The target was an Actinomycetes single-stranded DNA-binding protein: MSYITRTGNLTEAPTLRRNDKDTPYTYARVAVSDRLRDKDTGEWYDGPTIFYSVNVTGQQAEQLVEAAEISGNIRVTFSGDYRVTSYKPEGGEERVQHEVRADEVGVSLRNQRVTVSKIRQGD

The starting nanobody, numbered sequentially along its chain, was: DVQLVESGGGLVQPGGSLRLSCVASGFNFGFYLMGWVRQAPGKGLEWVSEIYSEGETYYADSVKGRFAISRDNAKNTLYLQMNRLKPEDTAVYYCARGEGFTGLFKYAGQGTQVTVSS

Predicted structure:
Amino acid sequence: MSYITRTGNLTEAPTLRRNDKDTPYTYARVAVSDRLRDKDTGEWYDGPTIFYSVNVTGQQAEQLVEAAEISGNIRVTFSGDYRVTSYKPEGGEERVQHEVRADEVGVSLRNQRVTVSKIRQGD
Amino acid sequence: DVQLVESGGGLVQPGGSLRLSCVASGFNFGFYLMGWVRQAPGKGLEWVSEIYSEGETYYADSVKGRFAISRDNAKNTLYLQMNRLKPEDTAVYYCARGEGFTGLFKYAGQGTQVTVSS
């Protein structure tokens, strides 16, 4: 299992869910493209896009869902354990997933204004 | 409130074509997985097709190769092009909005009837 760090844009509104232990979690779909340079012109362009299913738990999940509700398709950086899985929905075609179990998710400062309010502990 | 309004159903002969439309309002349409489900007479709901906000599409085995889902995010509209229609495609077709990673659809419109018969 590889540990990766990637930056990209949310493409779907994430939904907050809770597991059997009442722990919040979400899966965020994040589009990641490499920036490539045309060797002939020197101009930058986007390479192929990979869509990651980023599993986020706890307070980070709550905050990511809230941020997406407020701001839509935000740009995020995520780090975590990466694996490729596949599944076939009943009556449907097989799908490949690029899964990341996120250790950390952060809002990118590239091309977006970010306002921060610290969350105080309830102690 | 979320609103989904389907149209474009009708009566068609086997082998014919129909194009369904669904106009969405009350949410950021371009930020959601959208799809089509159908209910044949006397049967439960059957997932037909879905499309992600960036255009990636998936189909039920029973319609793959005959149906084409598409979306116009600027017009908040979802489409289903149905070709080579068969009697077993007869159903009420519902436009639906996805809720999260698993593709669960919690919001659907009132539906549009598609009838395929001689």

All structures and binding effects described here came from computation, and none was measured.

The first candidate, F31→K + E50→W, was a poorer predicted binder than the start. It put a positive charge in place of an aromatic ring in CDR1, and a bulky ring in place of an acid in CDR2. Neither design could be placed reliably on the target, so contacts could not explain the difference. Both replacements were dropped.

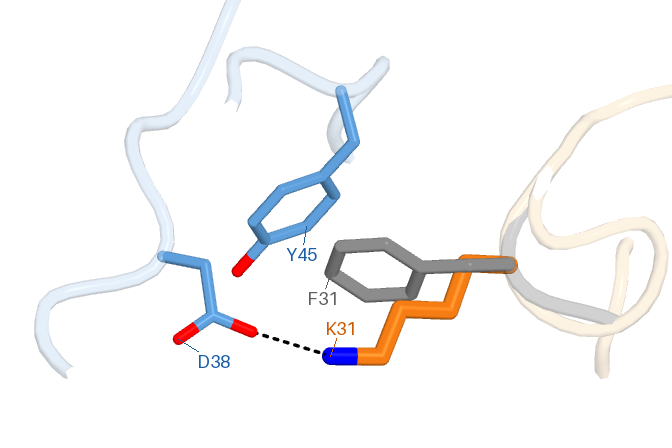
F31→K near target D38 and Y45, with the old binder laid onto the new pose (old side chain gray, new one orange, target residues blue). In every panel, a dashed line is a polar contact in that particular model; only those that persist from model to model count as bonds in the text.

With E54→L, in CDR2, predicted binding was stronger than for the start. The nanobody now took up a defined position, with the leucine resting against target T11 and F51. A threonine methyl group and a phenyl ring offer nonpolar surface, which probably suited leucine better than a charged glutamate. This became the best design so far.

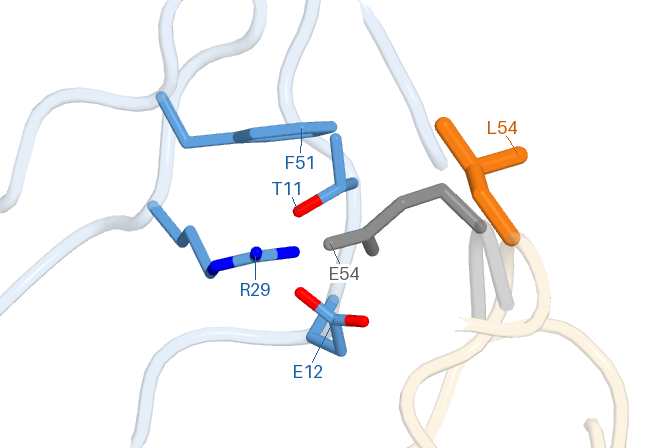
E54→L with target T11, E12, R29 and F51.

Adding G100→F + K106→P was predicted to stabilize the complex greatly. Binder G100 had only grazed target T15 and Y27, whereas the phenylalanine lay against target Y27, A28, R29 and S53. Nearby, binder E99 gained contact with target T15 and a salt bridge to target R17, and binder T102 moved from target Y87 to R17. Binder S53 lost some packing against target E12. Position 106 made no lasting contact before or after, so the new ring seemed the likelier cause, although proline might have helped by stiffening the backbone. Both replacements were carried forward with L54 in the new best design so far.

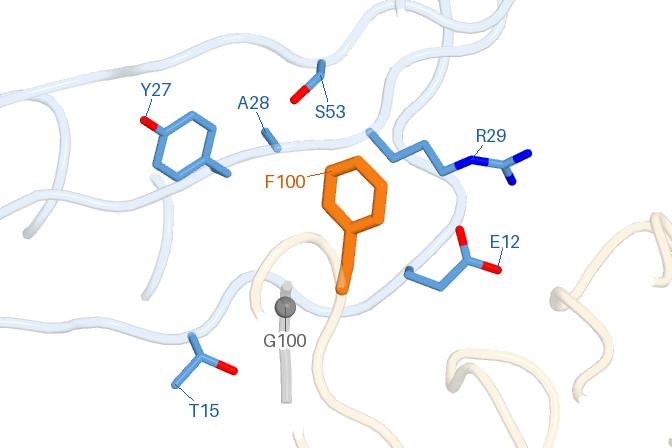
G100→F with target E12, T15, Y27, A28, R29 and S53.

Y52→K made predicted binding much weaker. This CDR2 tyrosine had lain against target E12 and R29, and with lysine there the nanobody had no dependable placement. Lysine might have paired with the glutamate, but it lacks the ring's flat face and would have brought a positive charge close to the arginine. The tyrosine stayed.

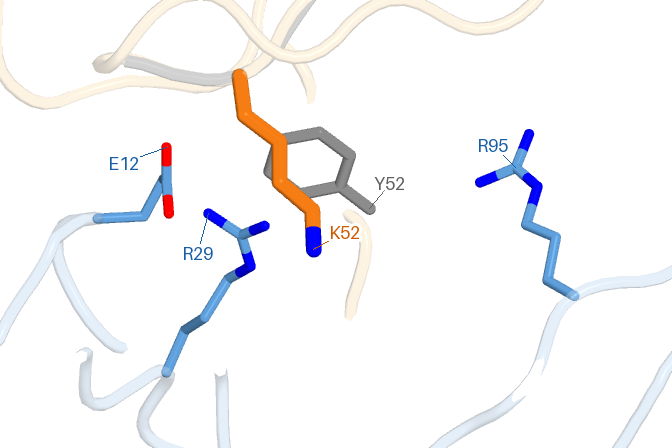
Y52→K, laid onto the earlier design's pose, with target E12, R29 and R95.

The pair L54→A + P106→D was predicted to be harmful and was not kept. Alanine still touched target F51 but no longer reached T11, while binder position 106 again had no stable partner. Elsewhere, binder F100 picked up target E12, and binder T102 let go of target R17. The shorter side chain at 54 was a plausible cause, though this candidate alone could not separate the two replacements.

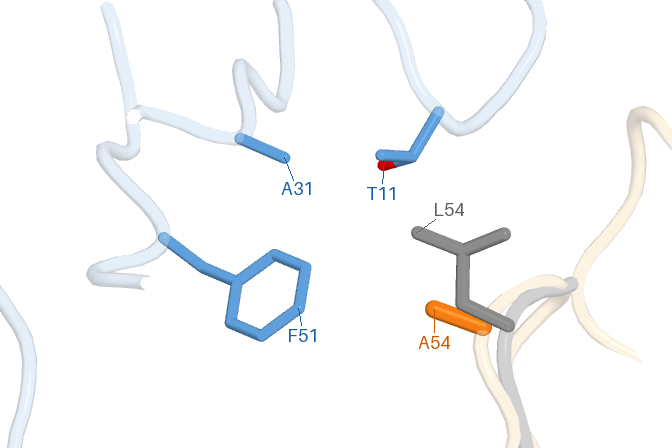
L54→A with target T11, A31 and F51.

G30→S + L54→D gave a far poorer predicted binder, with no trustworthy arrangement on the target. Binder G30, in CDR1, had only brushed target T11, while L54 had covered target T11 and F51. Aspartate probably fitted that nonpolar patch badly, being short and costly to strip of water. Losing the backbone freedom of glycine might also have contributed.

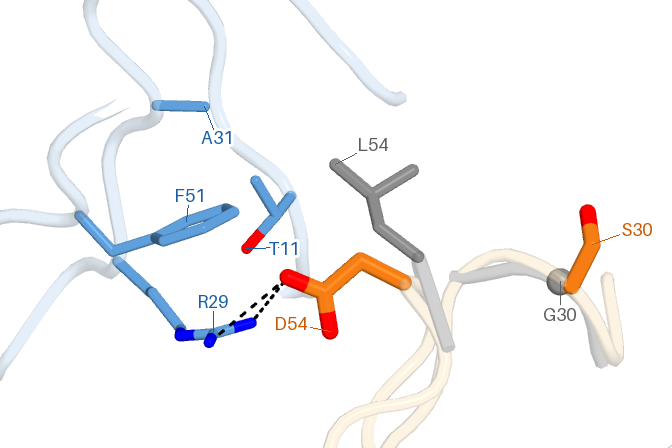
L54→D and G30→S with target T11, R29, A31 and F51.

The single replacement E99→H was predicted to destabilize the complex severely. The binder's glutamate had touched target T15 and formed a salt bridge with target R17, and the histidine variant had no well-defined binding position. Histidine is mostly neutral at physiological pH and cannot supply the negative charge that complements arginine, which suggested that the salt bridge mattered.

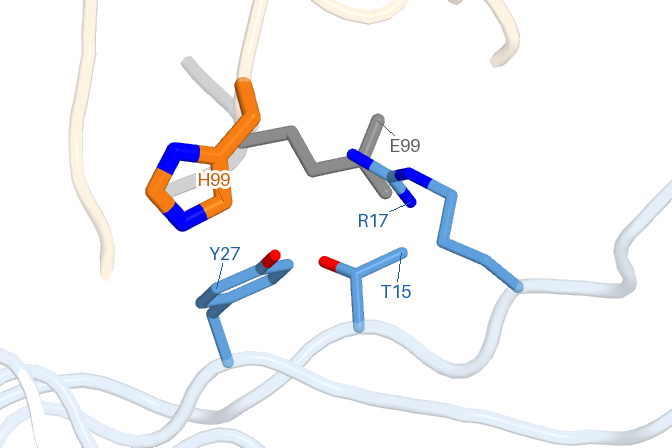
E99→H with target T15, R17 and Y27.

S53→T, in CDR2, was predicted to be harmless, leaving binding about the same. Like serine, threonine hydrogen-bonded to the backbone of target T11 and to target E12, which the binder's backbone also bonded at this position. Keeping the hydroxyl apparently preserved this network. Threonine added packing against both target residues, while binder T102 lost touch with target R17. With no net gain, the best design so far retained serine.

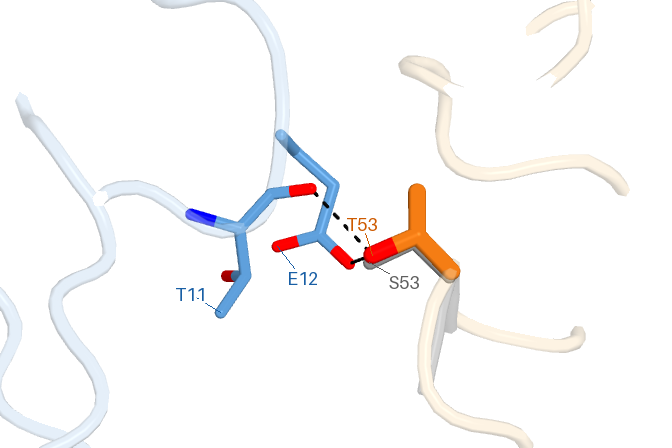
S53→T with target T11 and E12.

Predicted binding was far weaker with E50→W + S53→K, and no reliable complex emerged. Binder E50 had formed a salt bridge with target R95, which tryptophan could not reproduce. At binder position 53, a long lysine seemed ill suited to the close hydrogen bonds that serine had made with target T11 and E12, despite a charge opposite to the glutamate's. Either loss could have been responsible.

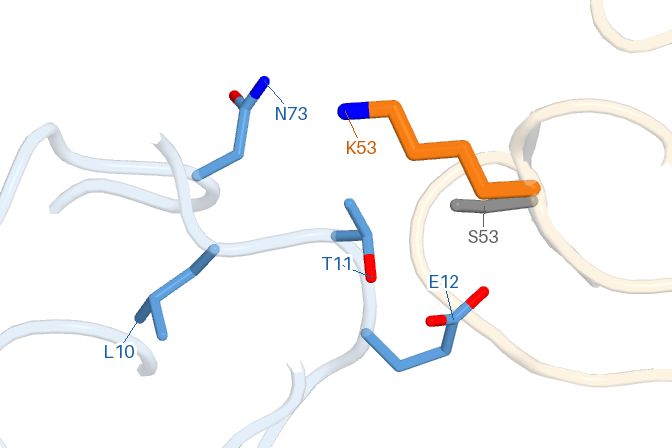
S53→K, laid onto the earlier design's pose, with target L10, T11, E12 and N73.

On its own, L54→A yielded a poorer predicted binder than the best design so far. Once more, alanine kept target F51 and lost T11. Binder Y59 gained a backbone hydrogen bond to target E93, and binder T102 parted from target R17. Because P106 was unchanged, this candidate showed that trimming the leucine was enough to weaken predicted binding, probably by leaving part of the nonpolar patch uncovered.

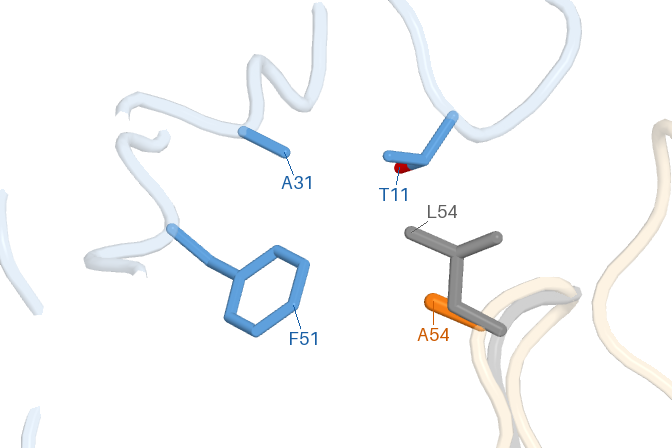
L54→A beside target T11, A31 and F51.

In CDR1, G30→S + F31→I was predicted to be very harmful. Binder F31 had nestled among target L10, T11, E12, A13, A68, G72 and N73. Isoleucine kept only the packing and the backbone-to-backbone hydrogen bond with A13, and serine at 30 made no persistent contact. Binder E56 and T102 also lost their packing against target F51 and R17, respectively. The smaller, branched isoleucine probably could not fill the ring's place, though a cost from the serine could not be excluded.

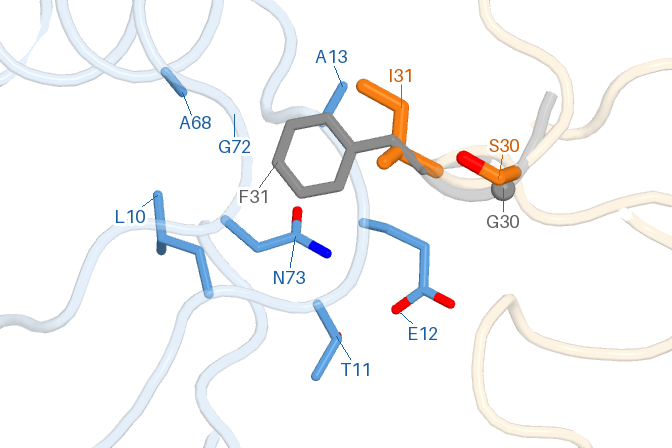
F31→I and G30→S with target L10, T11, E12, A13, A68, G72 and N73.

Combining S53→T + L54→E weakened predicted binding sharply. Threonine maintained the hydrogen bonds to target T11 and E12 and had been harmless alone, which pointed to the glutamate. That residue still touched target F51 and even formed a salt bridge with target R29, but it lost target T11 and sat close to the negative charge of target E12. Packing of binder E56 against target F51, and of binder D61 against target G91, also disappeared. Repulsion and lost packing apparently outweighed the new salt bridge.

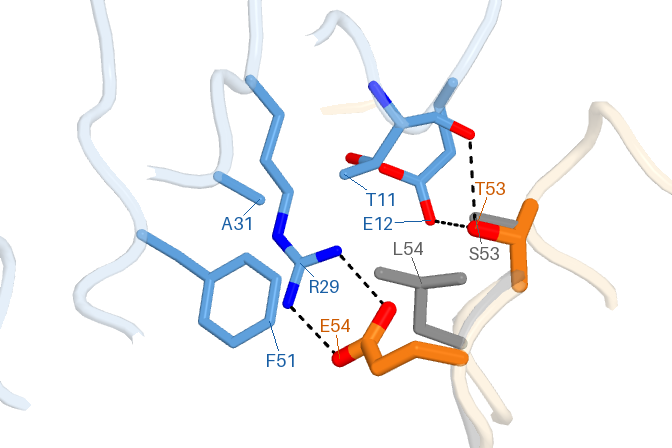
L54→E and S53→T with target T11, E12, R29, A31 and F51.

The candidate L54→F + E99→R was a much poorer predicted binder, and its position on the target was uncertain. Arginine reversed the charge that had paired with target R17, a likely source of repulsion at a site already sensitive to histidine. Whether phenylalanine could stand in for leucine against target T11 and F51 remained open, since the charge reversal could have masked its effect.

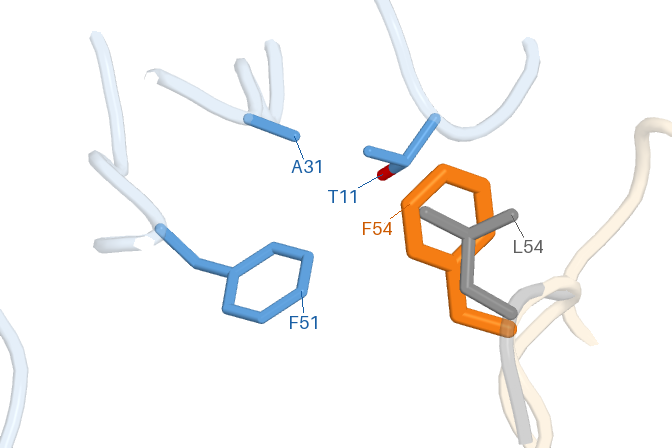
L54→F with target T11, A31 and F51.

S53→K + Y59→L was predicted to destabilize the complex greatly, leaving no credible interface to inspect. Binder Y59, in CDR2, had only skimmed target G92, whereas binder S53 had been hydrogen-bonded to target T11 and E12. Lysine at 53 had now accompanied a large loss with two different partners, making it the stronger suspect, although it was not tested alone.

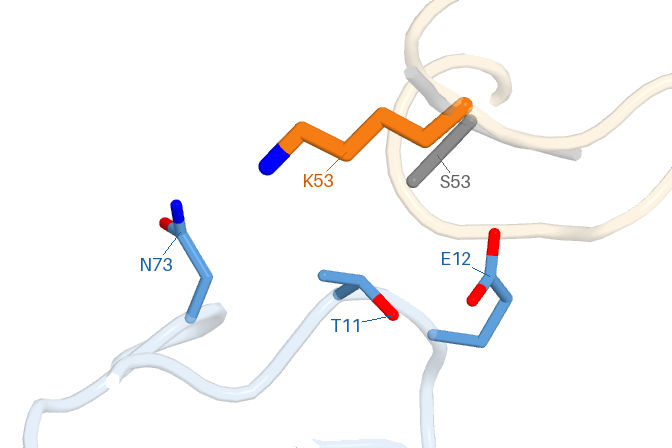
S53→K, laid onto the earlier design's pose, with target T11, E12 and N73.

With S53→F + L54→E, predicted binding was much weaker and the nanobody found no settled position. Phenylalanine removed the hydroxyl that had bonded to target T11 and E12 and added considerable bulk. Next to it, glutamate put a charge where leucine had met target T11 and F51. Both changes plausibly disturbed CDR2, but their shares could not be separated.

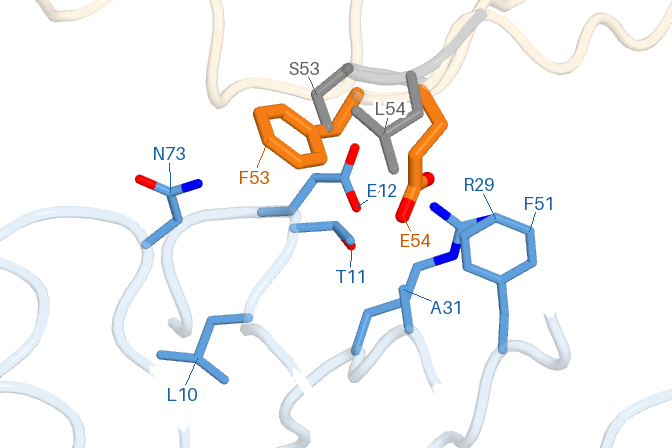
L54→E and S53→F, laid onto the earlier design's pose, with target L10, T11, E12, R29, A31, F51 and N73.

F31→Y was predicted to be harmful. Tyrosine preserved the backbone hydrogen bond with target A13 and still touched target G72 and N73, but it no longer packed against L10, T11, E12, A13 or A68. Binder D61 also lost its packing against target G91. The added hydroxyl, which needs both room and a polar partner, probably kept the ring from seating as phenylalanine had.

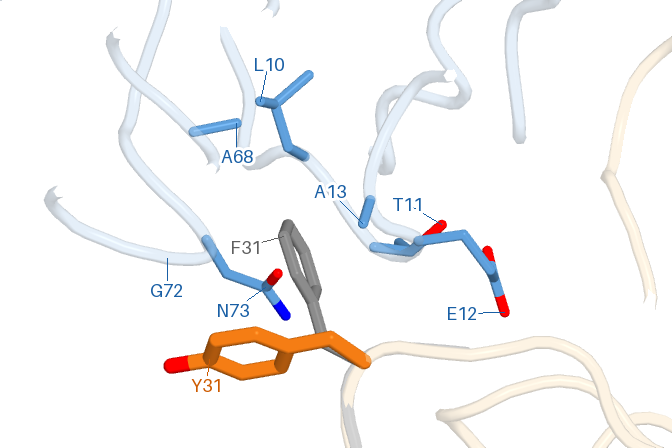
F31→Y with target L10, T11, E12, A13, A68, G72 and N73.

The best design overall carried E54→L + G100→F + K106→P and was a far better predicted binder than the start, with a confidently modelled interface. Its sequence was: DVQLVESGGGLVQPGGSLRLSCVASGFNFGFYLMGWVRQAPGKGLEWVSEIYSLGETYYADSVKGRFAISRDNAKNTLYLQMNRLKPEDTAVYYCARGEFFTGLFPYAGQGTQVTVSS

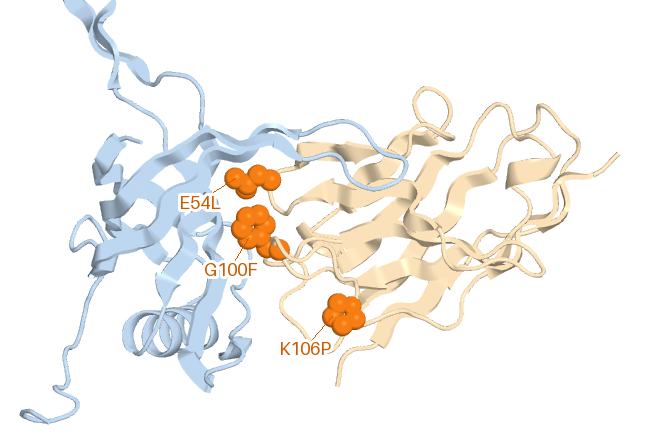
The whole final complex, with the target pale blue, the binder pale orange and the side chains that differ from the start as orange spheres.

Taken together, the predictions favored well-fitted nonpolar side chains at three binder positions. At 31, phenylalanine suited the site formed by target L10 to A13, A68, G72 and N73 better than even tyrosine did. At 54, leucine spanned target T11 and F51. At 100, phenylalanine covered target Y27, A28, R29 and S53, although its benefit was never separated from that of P106.

Around these, the predictions favored tyrosine at binder position 52 against target E12 and R29, a small hydroxyl side chain at 53 for target T11 and E12, and glutamate at 99 facing target R17. The final model also held salt bridges from binder E50, E56 and K64 to target R95, R29 and E93, respectively, and packing of binder F101 against target Y27, S53 and Q97, none of them tested in isolation. They argued against shortening binder residue 54 or making it acidic, putting lysine at 52, and removing the negative charge at 99. On the less direct evidence of paired replacements, they also disfavored isoleucine at 31 and long or bulky side chains at 53.